# Antibody mutations against a PqqD family protein from Holdemanella

Target: MKLKDNFITHMSNGEQILVDVSGEFSGLIRNNESAARIVDCLKTETSVSKIVEQLSLEYEASNEELESAVKTVIDKLRSVGAIDE

Starting antibody Fv, each chain numbered sequentially: VH: QVQLQQSGPGLVKPSQTLSLTCGISGDSGSSEVVYWNWLRQSPSRGLEWLGRTLSPIPGLNDYAVSMKSRITINPDTSRNQFSLQLNSVTPEDTAVYYCAREIFGDEEIVGGYIDVWGRGTLVTVSS VL: QSVLTQPPSASGTPGQRVTISCSGSSSNIGSYDVNWYQQVPGKPPKLLIYYDNKRPSGVSDRFSGSKSGTSASLAISGLQSEDEADYYCEAAILGGPSLVFGGGTKLTVL

Modelled complex:
């Protein structure tokens, strides 16, 4: 899975914003720093398990907590059509 | 408090280019992510959205499908302005043209809303 | 033809409650929040309600908004003569132009 190329990211005031340059999604997505890190992992082809593995090197959370956070971010992105499966 | 000041000619001949400028003044407060919009209004069509440009990311424009072939919106951040060009106008393009600021709330997934409108400029397309 | 459908007119007497409907589809009102604008004759539109039911500072609590499914409603309680204006609903849309407006409702205060 991967973030679609037409969704671009930008850091603004300590938040990540995502905008769909195709115009199919007309809104704005806001991510905090931890969600932004997960989205950055999705800029290349990856999986939930690969993202959890990478984040376990960077965060003190358990693998179960990391997996839940990763799935939450992915589900949010899917809800607006931002994921290439 | 943001204020929008429109300028440009009120009369344009058919087949020519309609050009308008919107000046931005005042303190925007905390709004960093903004769409600058152009809209128009006529008795026959009501309010019609034409397009928008995203600040702070230059070159990110959305245009109405019906206008895509004729419209250009240009930000000019150095002058605190943005402009509209509409090519090859016909009498059907006669309308009051508005510039407008669209802002976003603080929630994770949000649409925008227009919180400030310019006063409008009547543009008549006639020979 | 407007993507969002509003009645072309509405009327009431001072002190009454009036509602203005806005009917859309799953791709607009069903997916995005509804905003409402008031336009007094000869003036530009002005934000009245945003995100379905929120009032900006300076807008009377006589104005309220609601949404159910693919329909939205603007209510004006304690109707006053200065409420005589045109009212427009607006939403974003999936897969198309970014903003769509209703055709507008002319409110007359009798």

All structures and mutation effects here are inferred from computed predictions, not measured.

## Heavy D106 to I, light A92 to Y

Problem: The template, our best design so far, is initially the starting antibody. Do D to I at heavy position 106 and A to Y at light position 92 weaken its binding?

Solution: Yes, the prediction is weaker. Heavy 106 only grazes target R30 either way. Light Y92 reaches further than alanine, resting against target S26 and G27, but light Y32 and I93 lose contacts with S26. Crowding is possible, though neither mutation is isolated.

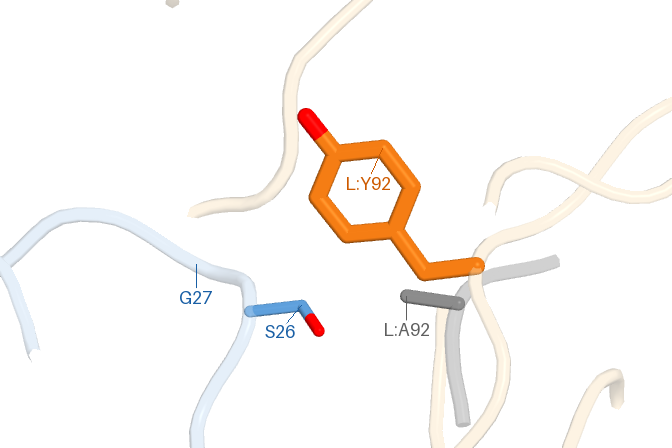
Light A92 to Y beside target S26 and G27, with the old side chain gray, the new orange and the target blue. The close-ups each come from a single predicted structure, whose polar contacts are dashed; the description keeps to bonds found in a majority of the models.

## Light G96 to K

Problem: What happens to binding with G to K at light position 96?

Solution: Predicted binding stays about level. A faint touch on target G23 becomes a backbone hydrogen bond, while light I93 loses its bond to target S26, perhaps an even trade.

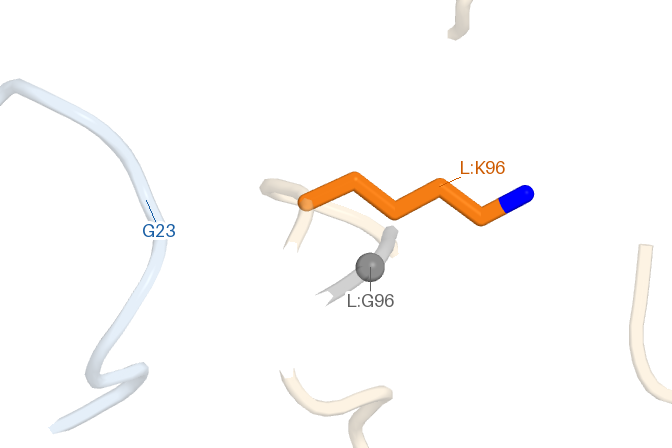
Light G96 to K near target G23.

## Heavy I57 to T, light Y32 to V

Problem: What is the verdict on I to T at heavy position 57 with Y to V at light position 32?

Solution: Detrimental, as modelled. Heavy 57 exchanges packing against target I8 and H10 for a hydrogen bond to H10. Light Y32 lay against target F25 and S26 and bonded to the S26 backbone; valine makes no steady contact. These losses apparently outweigh gains at heavy S31 and F104.

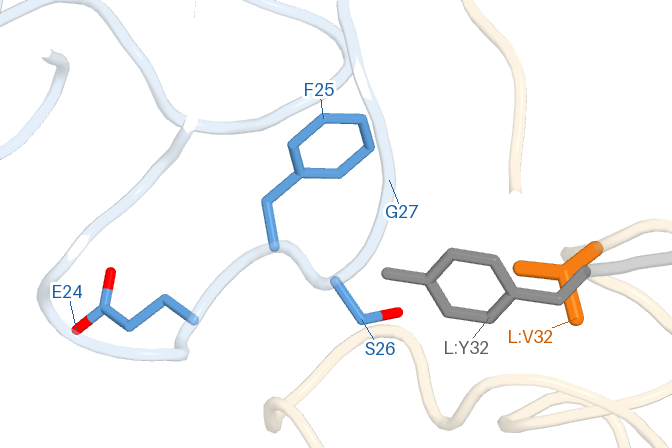
Light Y32 to V beside target E24 through G27.

## Heavy D106 to N

Problem: Does D to N at heavy position 106 make a weaker binder?

Solution: No, it is predicted to be roughly equivalent. Both residues merely brush target R30, suggesting that the negative charge contributes little.

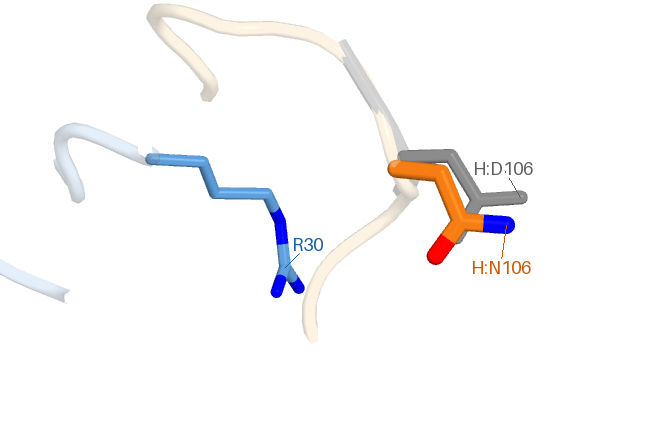
Heavy D106 to N near target R30.

## Light S98 to T

Problem: How does binding respond to S to T at light position 98?

Solution: It is expected to hold steady. Either small hydroxyl side chain only skims target S26. Light I93 again loses its hydrogen bond to S26, which therefore seems dispensable.

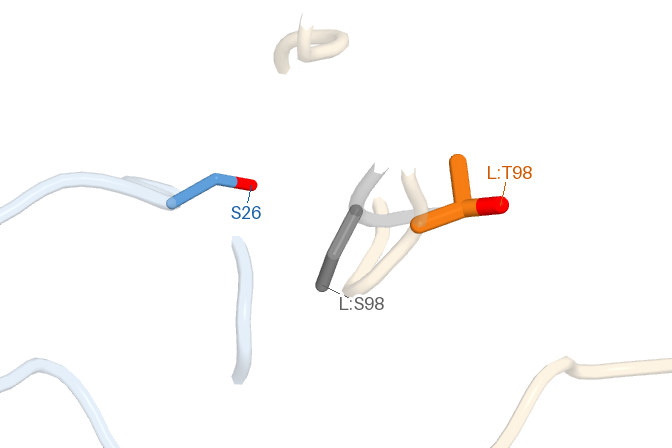
Light S98 to T near target S26.

## Heavy G105 to L, V110 to A

Problem: What is the verdict on G to L at heavy position 105 with V to A at heavy position 110?

Solution: The prediction is unfavorable. In the template, these CDR-H3 residues make backbone hydrogen bonds to target R30 and L28, respectively. The mutant cannot be placed reliably on the target, so its contacts offer no explanation.

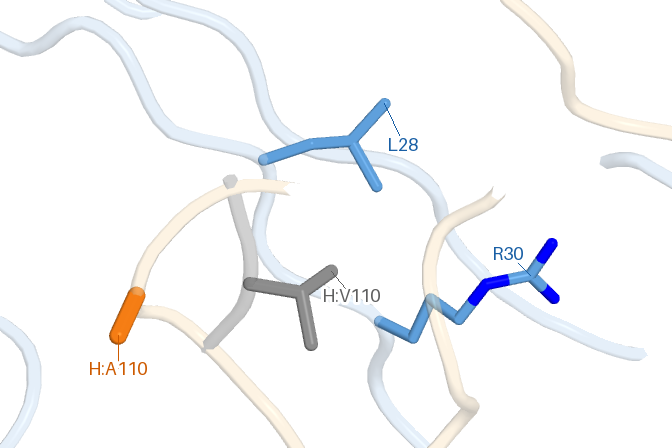
Heavy V110 to A beside target L28 and R30.

## Heavy G105 to D

Problem: Is binding weaker with G to D at heavy position 105 alone?

Solution: Yes, weaker in the model. The backbone hydrogen bond to target R30 survives, so the contacts do not explain the decline.

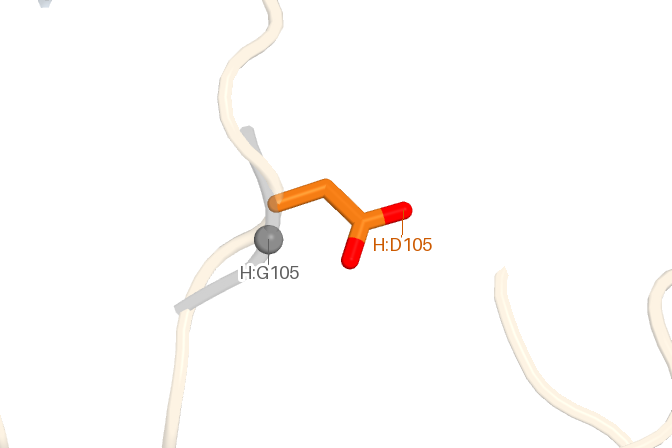
Heavy G105 to D, with no target residue close enough to draw.

## Heavy V110 to T, G112 to P

Problem: What happens with V to T at heavy position 110 and G to P at heavy position 112?

Solution: Predicted binding improves, and this mutant becomes the template. Heavy T110 keeps the backbone bond to target L28 and adds packing against it. Heavy P112 brushes target S26 and G27, where glycine had no steady contact, and may stiffen the loop. Heavy F104 also reaches target G27, while light Y32 shifts its hydrogen bond from target S26 to E24. The credit belongs to the pair.

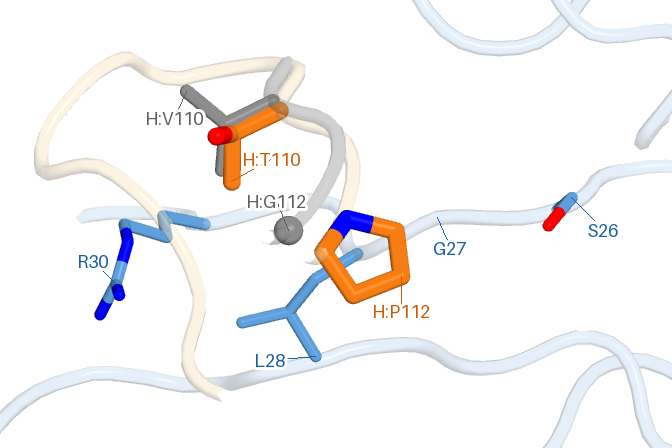
Heavy V110 to T and G112 to P beside target S26, G27, L28 and R30.

## Heavy V33 to F, G105 to N

Problem: What is the verdict on V to F at heavy position 33 with G to N at heavy position 105?

Solution: Detrimental, by prediction. Heavy V33 sits against target I17 and L28; the larger ring keeps I17 but trades L28 for H10. Heavy N105 retains the backbone bond to target R30, and heavy E107 gains one. Valine may fit its hydrophobic spot better, but either mutation could be responsible.

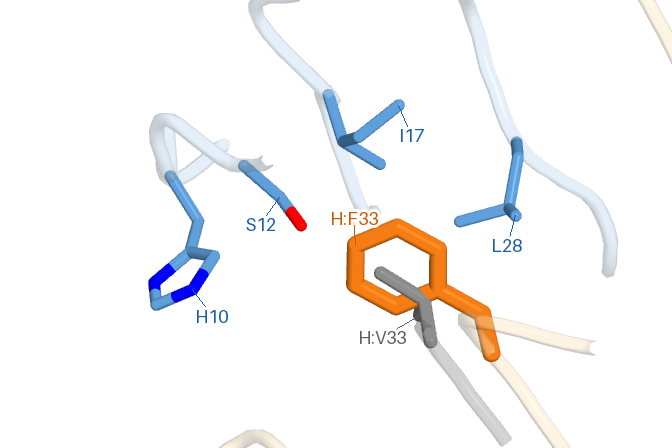
Heavy V33 to F among target H10, S12, I17 and L28.

## Heavy I109 to V, P112 to G

Problem: Do I to V at heavy position 109 and P to G at heavy position 112 weaken binding?

Solution: Yes, predicted binding is far weaker. Heavy I109 nestles against target F25 and the helix residues K76 and V80; valine, one carbon smaller, misses V80. Heavy G112 gives up proline's slight contact with target S26 and G27. Poorer filling and a looser loop may both contribute.

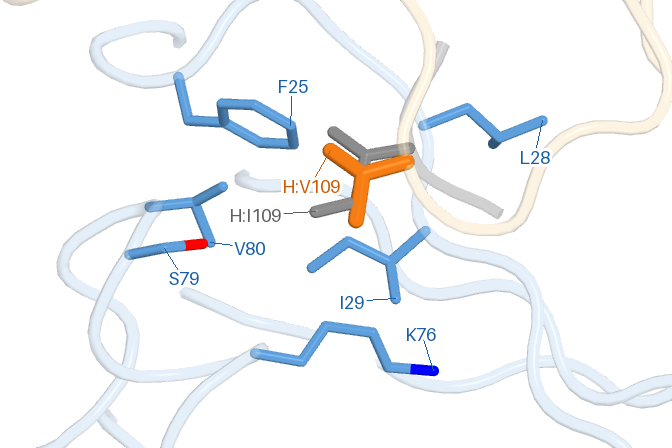
Heavy I109 to V among target F25, L28, I29, K76, S79 and V80.

## Heavy G105 to D, with T110 and P112

Problem: What does G to D at heavy position 105 do in the present template?

Solution: Computed binding stays about level, with the backbone bond to target R30 intact. The same mutation scored worse earlier, so its effect may depend on the surrounding loop.

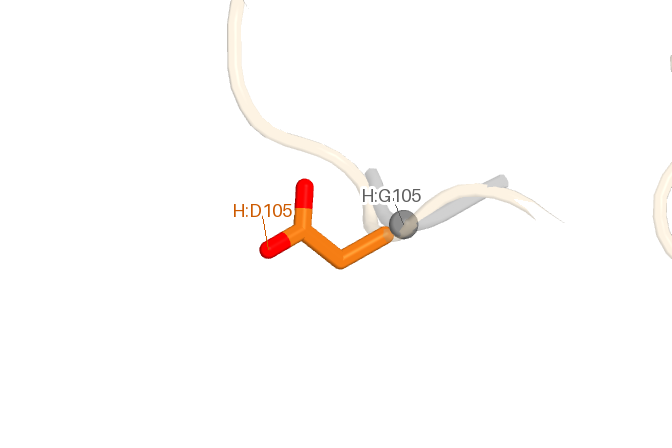
Heavy G105 to D, with no target residue within drawing range.

## Heavy G111 to F

Problem: What is the verdict on G to F at heavy position 111?

Solution: Strongly beneficial in the model, and this mutant becomes the template. Glycine hardly reaches target S26 and G27, whereas phenylalanine lies against both and against F25. The broad ring probably buries loop surface that glycine leaves uncovered, outweighing contacts lost by heavy F104 and light Y32.

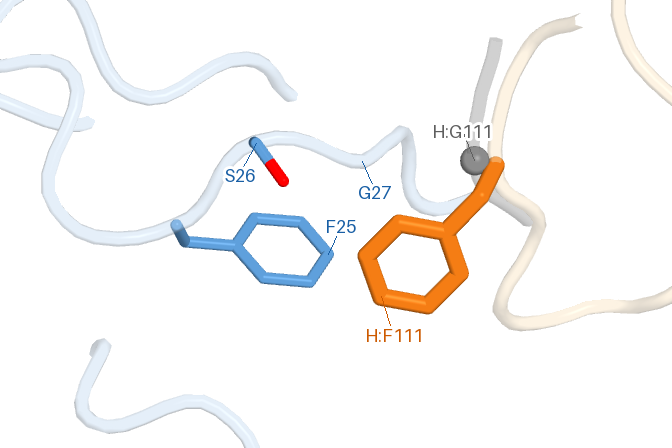
Heavy G111 to F beside target F25, S26 and G27.

## Heavy T110 to A, F111 to Q

Problem: Is binding weaker with T to A at heavy position 110 and F to Q at heavy position 111?

Solution: Yes, it is predicted to weaken. Heavy A110 keeps the backbone bond to target L28 but loses the packing. Polar heavy Q111 only grazes target G27, abandoning F25 and S26. Heavy P56 and L60 also lose contacts. Reduced nonpolar burial is a likely cause.

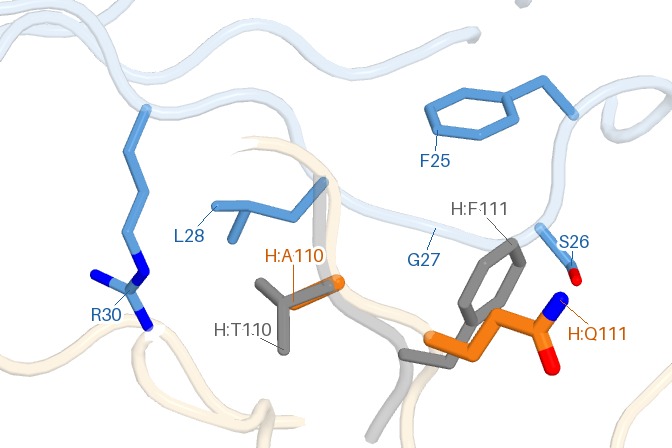
Heavy T110 to A and F111 to Q beside target F25 through L28 and R30.

## Heavy E107 to G

Problem: What happens with E to G at heavy position 107?

Solution: Expected binding is about unchanged. Glutamate scarcely meets target R30, while glycine bonds to it through the backbone. Lost packing at heavy V33 and L60 may offset that gain.

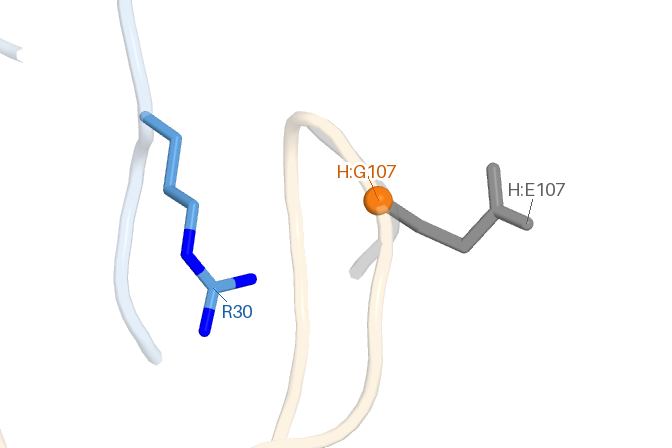
Heavy E107 to G near target R30.

## Heavy E32 to S, T110 to Y

Problem: What is the verdict on E to S at heavy position 32 with T to Y at heavy position 110?

Solution: Strongly detrimental, as computed. In the template, heavy E32 only brushes target S12 and N13, while heavy T110 bonds to and rests against target L28. Tyrosine may be too bulky there, but the mutant has no dependable pose to confirm this.

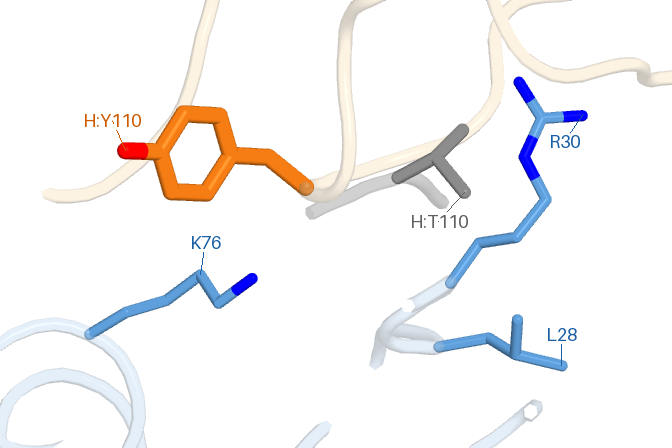
Heavy T110 to Y near target L28, R30 and K76.

## What the target wants

The best design carries heavy T110, F111 and P112 and is predicted to bind far better than the start.

Final sequence: VH: QVQLQQSGPGLVKPSQTLSLTCGISGDSGSSEVVYWNWLRQSPSRGLEWLGRTLSPIPGLNDYAVSMKSRITINPDTSRNQFSLQLNSVTPEDTAVYYCAREIFGDEEITFPYIDVWGRGTLVTVSS VL: QSVLTQPPSASGTPGQRVTISCSGSSSNIGSYDVNWYQQVPGKPPKLLIYYDNKRPSGVSDRFSGSKSGTSASLAISGLQSEDEADYYCEAAILGGPSLVFGGGTKLTVL

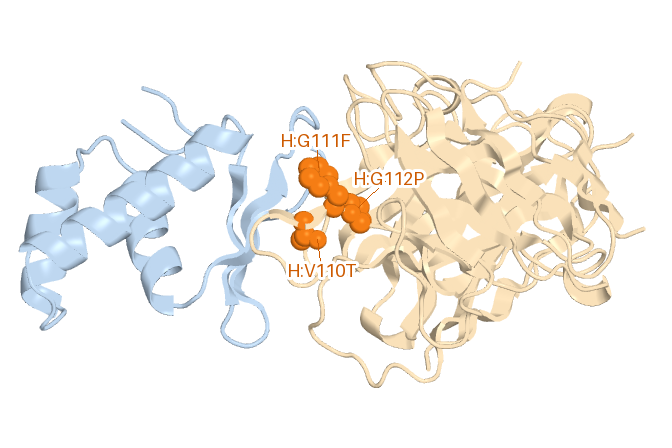
The final complex, with target pale blue, binder pale orange and mutated side chains as orange spheres.

The predictions favor a CDR-H3 that pairs its backbone with target L28 and R30 through heavy 110 and 108, with heavy E108 forming a salt bridge to target K76. The clearest side-chain preference is an aromatic ring at heavy 111, covering target F25 through G27. They also favor isoleucine at heavy 109 reaching target V80, and compact threonine at heavy 110 together with proline at 112. Nonpolar heavy V33, L54, P56, I57, L60 and F104 cover the target's strands.

Heavy 106 and 107 and light 96 and 98 tolerate the single mutations tried, without gain. Replacing heavy G105 never helps. Judging from paired mutations, the predictions discourage shrinking heavy 109 through 111 or adding bulk at heavy 33 or 110.